# Mutations at a nanobody interface with AMP-binding protein

The target is AMP-binding protein from *Mediterranea massiliensis*: MKKKNDADMLAVIARASNCHAMRPALVLDDRTYTYQELFGLAGSICETLRNLKEDIIGITAENCIETYASILAVLFSGKTYVMLHPDYPAERNCRIARQSGIGLLLYRHCPKFCVNGNRIQL

The starting nanobody, numbered sequentially along its chain, is: QVQLVESGGGSVQAGGSLRLSCAASGSDFINFYMGWYRQAPGKQRELVAAISLSGRTNYADFVKGRFTISRDNAKNTVYLQMNSLKPEDTAVYYCKALVITIDETLGIKDYWGQGTQVTVSS

Here is the predicted structure of the unmutated complex.
């Protein structure tokens, strides 16, 4: 993904959060989350990430608010994210992680694949 | 640009109470976290309490239920109610905000207030 396109998308989403904090931002499995909920979680993850050296961050693609909040947090932190998908064979995820240079993995549920580096359960 | 203005500091006898306020002002920002830090002479600045956009709180161990942090998101203001004050609470109290600016360059930034003196006499 190009950094310029990500910045434009982030600005749109950030303005929506600023203007519509209590409005729906995400619907996941019939659960509705507001912009305030999404950005509150993203802010917590940002605080964690800003204290860390890792620039390339893996995110396990789970259908939960933590995944979307992690994407926002990584981008707002000026870092790069790489998605890893639990439904892929573990060897494929491990290869993607190795080739991408992931130094840190963010996840909600413990993945069945390994990455080199640190892991943070959300 | 974001500015933080603290108020509510002063002198009080041990066992007394003070309420600190910190208002964040500016345009085009999202305030992820606000918190209070303190610094006594010759010591490092330390966290006292923090509160997220969603209302989640974090307190330093030395607070032991004596202080309460709250926020008013509509006013971008955080409050610290300090009860049962002790002479060792004497310090300059600083407000901190972790924000994302929505202007030309999206980014996460720390903003600090100028500090407000709290003095607790025996």

All structures and effects described here are computed predictions, and none has been confirmed by experiment.

## Aromatic and aliphatic side chains of the binder loops

Following F32S in CDR1 and I108T in CDR3, the nanobody is predicted to bind more weakly than the starting design, which remains the incumbent. Both mutations exchange hydrophobic side chains for small hydroxyl-bearing ones, but neither design is placed reliably on the target, so contacts cannot explain the loss.

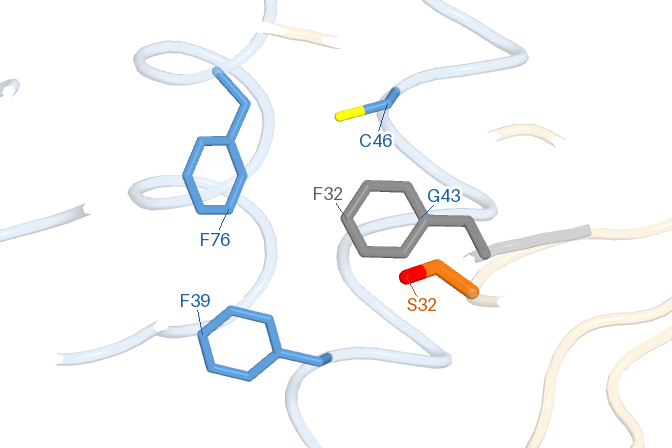
F32S beside target F39, G43, C46 and F76, with the old side chain gray, the new one orange and target residues blue. Only one of the repeated predictions is pictured each time, with dashes for its possible hydrogen bonds; the text goes by what most predictions agree on, which may be fewer bonds.

According to the model, F32S paired with G107A in CDR3 likely diminishes binding. Placement is again uncertain. The recurrence of F32S suggests that the aromatic ring matters, although that mutation is not tested alone.

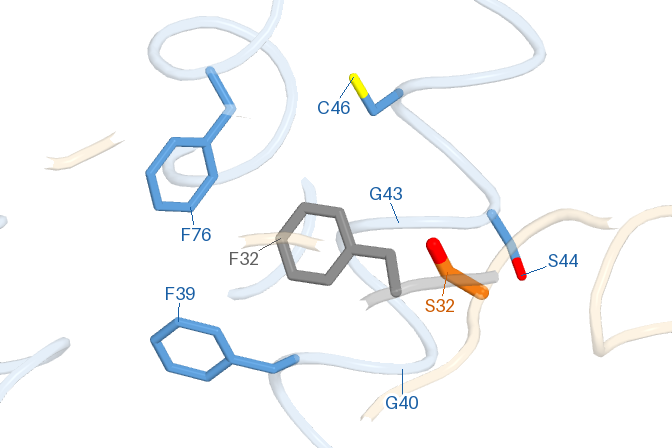
F32S with target F39, G40, G43, S44, C46 and F76.

Assessed alone, I108V is predicted to perform about like the incumbent and is not retained. Shortening this branched side chain by one carbon appears to matter little while the binding geometry remains unresolved.

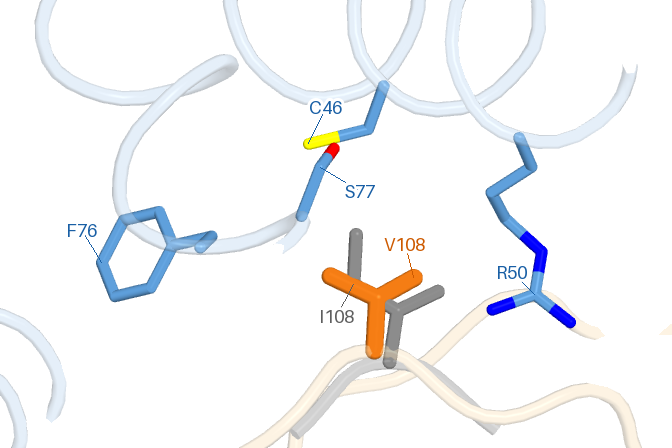
I108V beside target C46, R50, F76 and S77.

With Y33D in CDR1 and R56K in CDR2, predicted binding is weaker. Replacing an aromatic ring with a carboxylate is more drastic than exchanging basic residues, but no dependable contacts show which mutation is responsible.

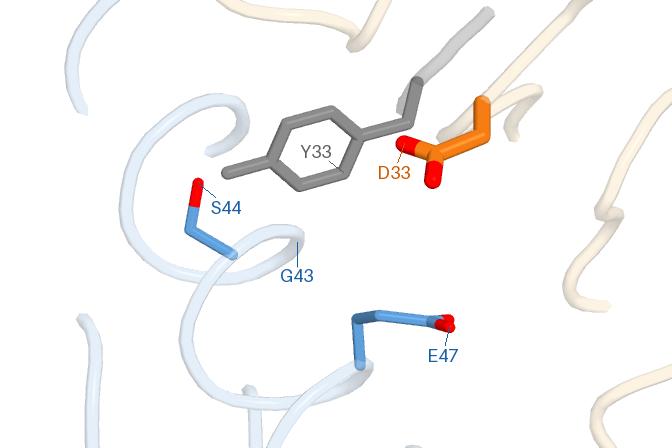
Y33D near target G43, S44 and E47.

The model indicates that F32A with I108L likely weakens binding. The complex remains poorly defined, but the result again fits a preference for a large hydrophobic residue at binder position 32.

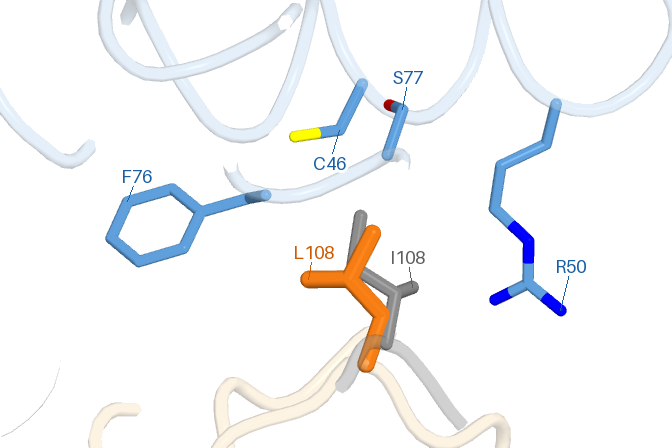
I108L with target C46, R50, F76 and S77.

The design combining F29I in CDR1 with I108A is predicted to outperform the incumbent and replaces it. A well-defined complex now emerges. Binder I29 forms a backbone hydrogen bond to target N18, while binder A108 makes one to target R50 and pairs its main chain with that of target F76. Smaller side chains may let the loops approach more closely, though neither mutation can be credited separately.

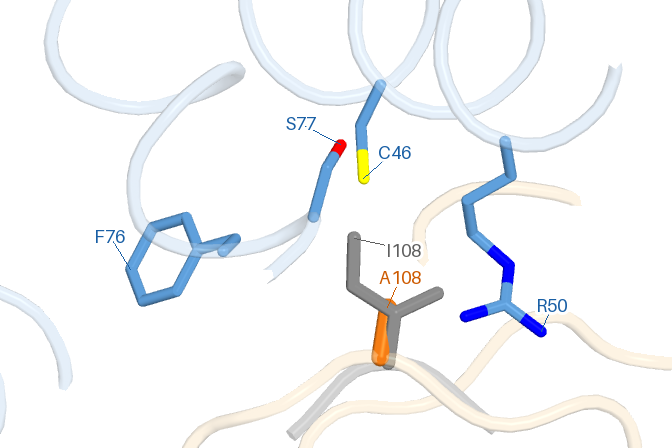
I108A beside target C46, R50, F76 and S77.

## The helical surface around target E47, R50 and F76

Following L98I in CDR3, the nanobody is expected to bind far more weakly. Binder L98 rests against target E47 and R50, whereas the mutant has no reliable placement. Because the residues are isomers, shape is the likely cause: isoleucine branches nearer the backbone and may fit this surface poorly.

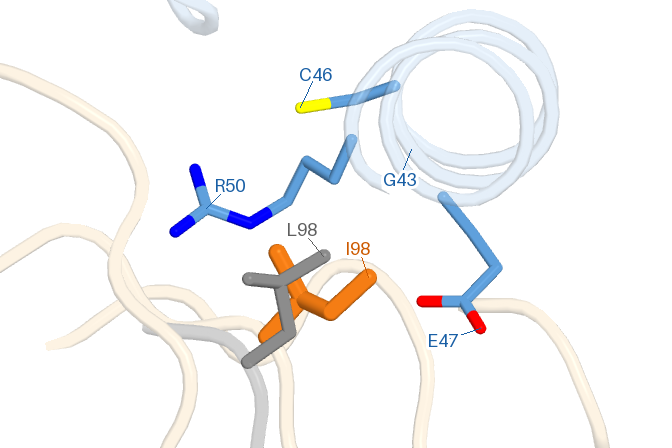
L98I near target G43, C46, E47 and R50.

By the model's account, G107S likely enhances binding, and it is carried forward. Binder G107 only grazes target F76, and serine adds a similarly faint contact with target G78. These contacts hardly explain the gain, which may instead reflect reduced loop flexibility.

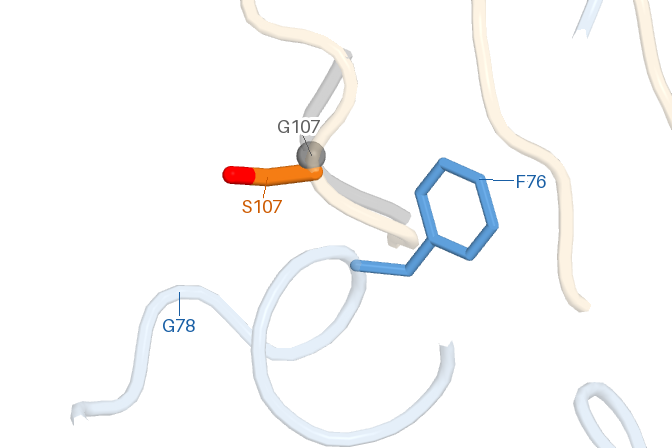
G107S beside target F76 and G78.

Assessed together, F32Y and Y33S fall far below the incumbent in predicted binding. Binder F32 lies against target F39, G43, C46 and F76, and binder Y33 against target E47, but the mutant has no settled position. A hydroxyl may be costly in the nonpolar patch, or serine may be too short to replace tyrosine.

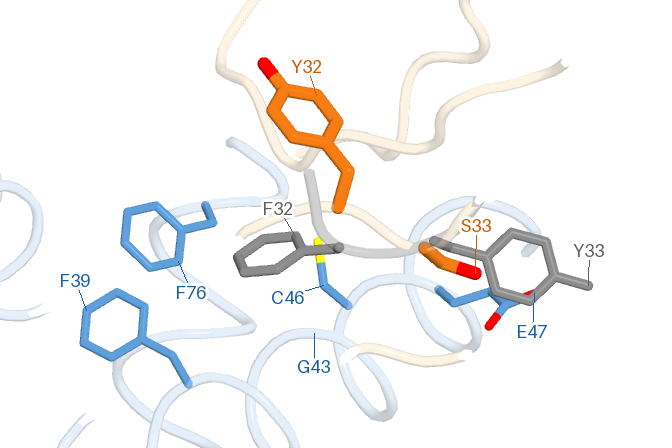
F32Y and Y33S laid onto the earlier design's pose, with target F39, G43, C46, E47 and F76.

After A108V, modelled binding is weaker, so alanine stays. Valine preserves the main-chain hydrogen bond with target F76, packs against target R50 and F76, and makes a backbone hydrogen bond to R50 that the current incumbent lacks. The contacts do not explain the decline, and show that added packing need not improve a design.

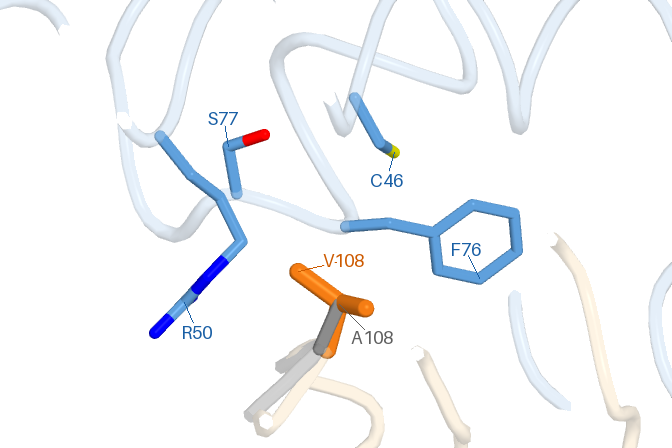
A108V with target C46, R50, F76 and S77.

## CDR3 and the target helices it spans

The model suggests that Y33E, L106Y and D110T together likely diminish binding greatly. In the incumbent, binder Y33 contacts target E47, binder L106 covers target A7, L10 and A11, and binder D110 forms a salt bridge with target R50. The mutant cannot be positioned with confidence. Repulsion from E47, crowding by the new tyrosine and loss of the charge pair are all plausible causes.

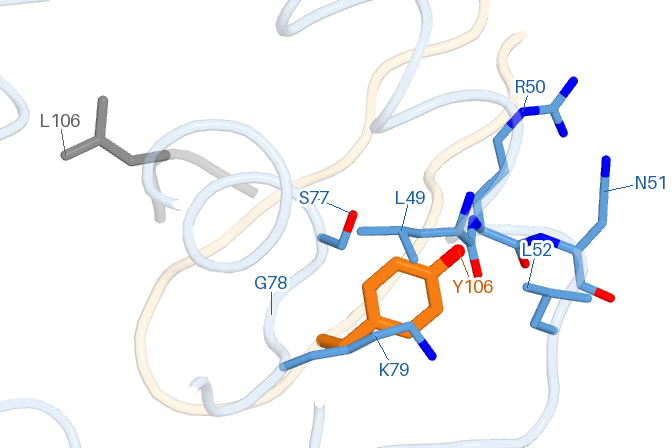
L106Y superposed on the earlier design's pose, with target residues including L49, R50, S77 and G78.

A design bearing L98G and S107T is predicted to underperform the incumbent by a wide margin. Binder L98 packs against target C46, E47 and R50, while binder S107 merely brushes target F76 and G78. The defined arrangement disappears on mutation. Together with L98I, this suggests a need for leucine's bulk and shape, although threonine may contribute.

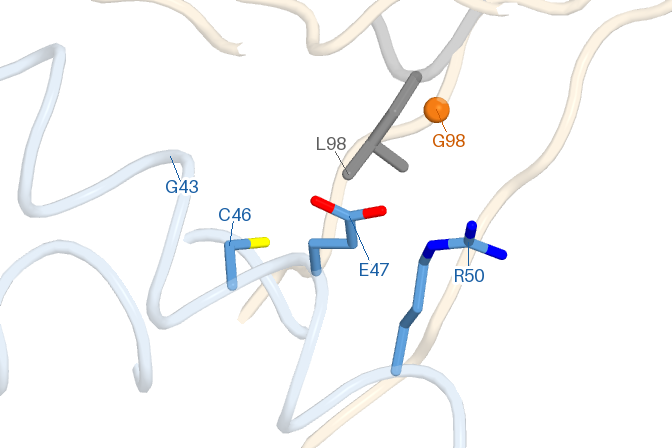
L98G laid onto the earlier design's pose, near target G43, C46, E47 and R50.

Following I102V and D110W, computed binding is much weaker. Binder I102, which lies against target A14 and R15, is shortened, and the acidic partner of target R50 becomes a bulky neutral ring. No credible placement remains. Both designs that remove binder D110 fare badly, consistent with a useful salt bridge, but neither isolates it.

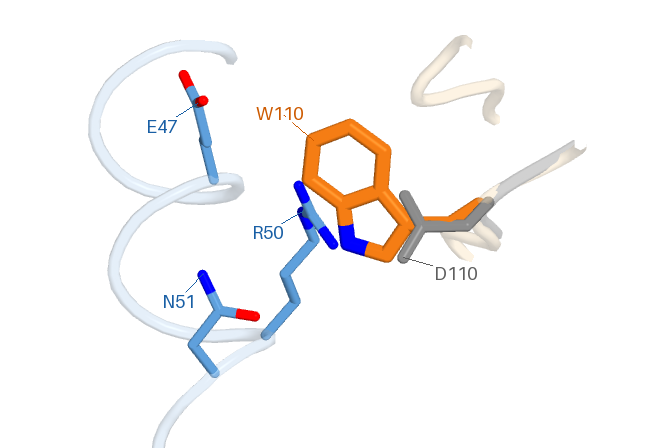
D110W superposed on the earlier design's pose, beside target E47, R50 and N51.

From the model's prediction, I100L, L106T and A108V likely enhance binding greatly, and this design becomes the incumbent. Binder L100 contacts target F76, as isoleucine does. Binder T106 keeps target L10 and A11 but exchanges A7 for F76, and binder V108 adds packing against F76 to its main-chain bond. Elsewhere, binder I30 gains contact with target N18.

All three mutated side chains now meet the same target phenylalanine, which may improve their collective fit. Since A108V alone is unfavorable, either its effect depends on its neighbors or they outweigh its cost.

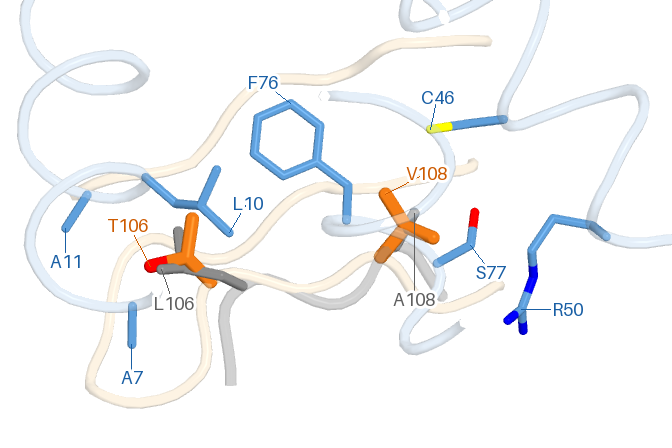
L106T and A108V with target A7, L10, A11, C46, R50, F76 and S77.

## CDR1, CDR2 and the patch around target F39 and F76

Evaluated as a pair, N31T and Y33R are predicted to outperform the incumbent, and both are retained. Binder position 31 has no persistent target contact before or after, while arginine, like tyrosine, packs against target E47. Positive charge may suit this acidic neighbor, in keeping with the poorer designs carrying aspartate, glutamate or serine here. However, no salt bridge is modelled at this position, and N31T may contribute.

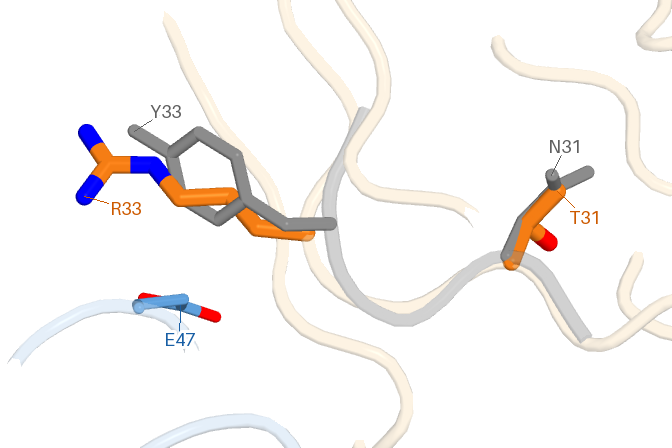
Y33R and N31T shown with target E47.

With V108D, the nanobody is predicted to bind far more weakly. Valine both packs against target F76 and hydrogen-bonds to its backbone, whereas the aspartate design lacks a dependable orientation. Stripping water from a carboxylate beside this aromatic ring is probably costly.

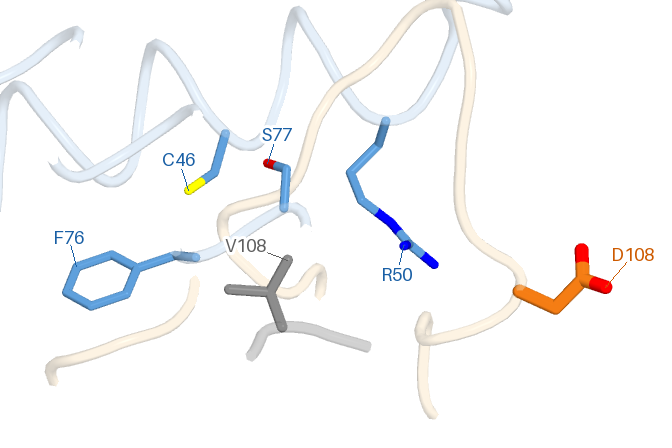
V108D laid onto the earlier design's pose, near target C46, R50, F76 and S77.

The model implies that L53I in CDR2 with D103Y in CDR3 likely reduces binding sharply. Binder L53 sits against target F39 and G40, and binder D103 only skims target A11. With the mutant's position uncertain, altered branching cannot be distinguished from added aromatic bulk or lost charge as the cause.

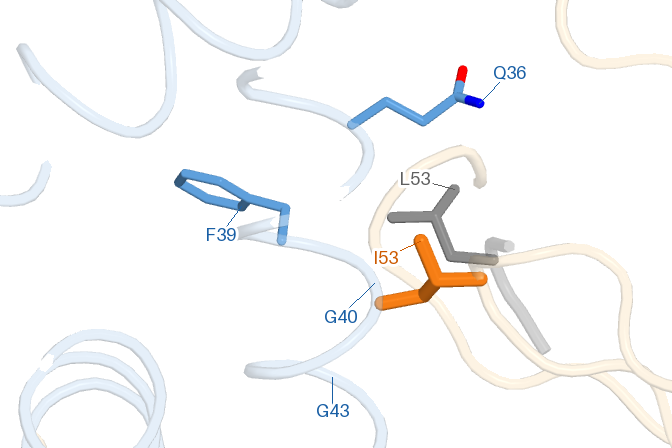
L53I superposed on the earlier design's pose, beside target Q36, F39, G40 and G43.

Assessed jointly, F32N and R56P are expected to underperform the incumbent greatly. Asparagine hydrogen-bonds to the backbone of target F39 and still meets G43, but loses the ring's packing against F39 and F76. Proline loses arginine's light contact with target S44.

The wider interface also shifts. Binder L53 and N73 gain contact with target Q36, and binder I102 trades target R15 for L10, while binder I30 and L98 lose target N18 and C46, respectively. New polar contacts apparently do not replace aromatic packing, although proline may also distort CDR2.

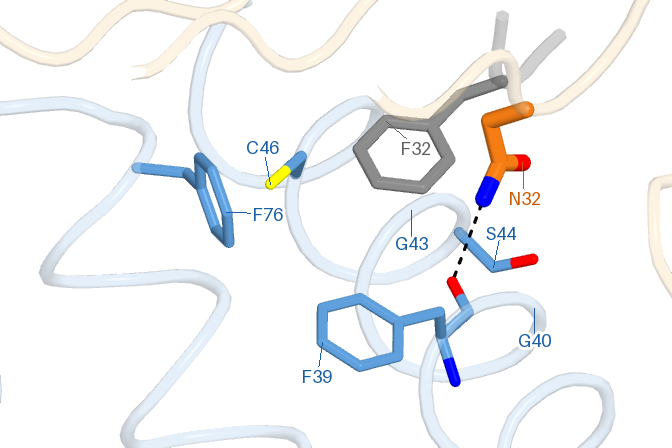
F32N with target F39, G40, G43, S44, C46 and F76.

## The interface as a whole

The best design carries F29I, N31T, Y33R, I100L, L106T, G107S and I108V. It has a confidently modelled interface and is predicted to bind far better than the start.

Its sequence is: QVQLVESGGGSVQAGGSLRLSCAASGSDIITFRMGWYRQAPGKQRELVAAISLSGRTNYADFVKGRFTISRDNAKNTVYLQMNSLKPEDTAVYYCKALVLTIDETTSVKDYWGQGTQVTVSS

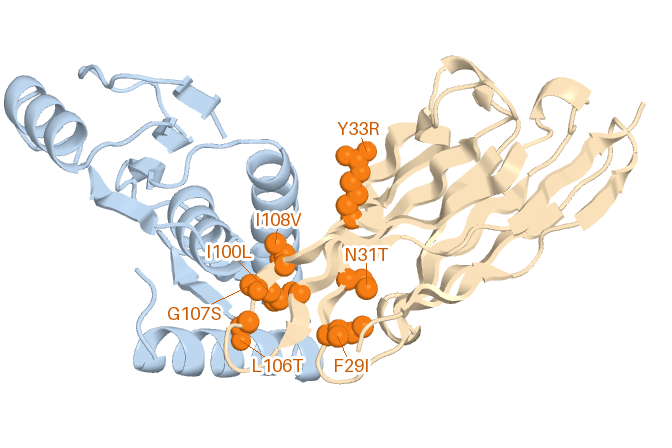
The final complex, with the target pale blue, the binder pale orange and side chains that differ from the start as orange spheres.

The predictions favor hydrophobic coverage of target F39 and F76. On the binder, this means phenylalanine at 32 spanning both rings, leucine at 53 against F39, and L100, T106 and V108 gathered around F76, with a main-chain hydrogen bond from 108 and serine preferred to glycine at 107. Binder L98 supplies a shape-sensitive fit against target C46, E47 and R50. Binder I30 and I102 pack along the target's N-terminal helix, where binder I29 makes a backbone hydrogen bond to target N18.

Around this core, the favored design has complementary charges: binder D28 and D110 form salt bridges with target R15 and R50, respectively, and binder R33 lies against target E47. The clearest substitutions to avoid are isoleucine at 98 and aspartate at 108. On the less direct evidence of combined mutations, the predictions also disfavor small or polar replacements at 32, acids at 33 and removal of the charge at 110.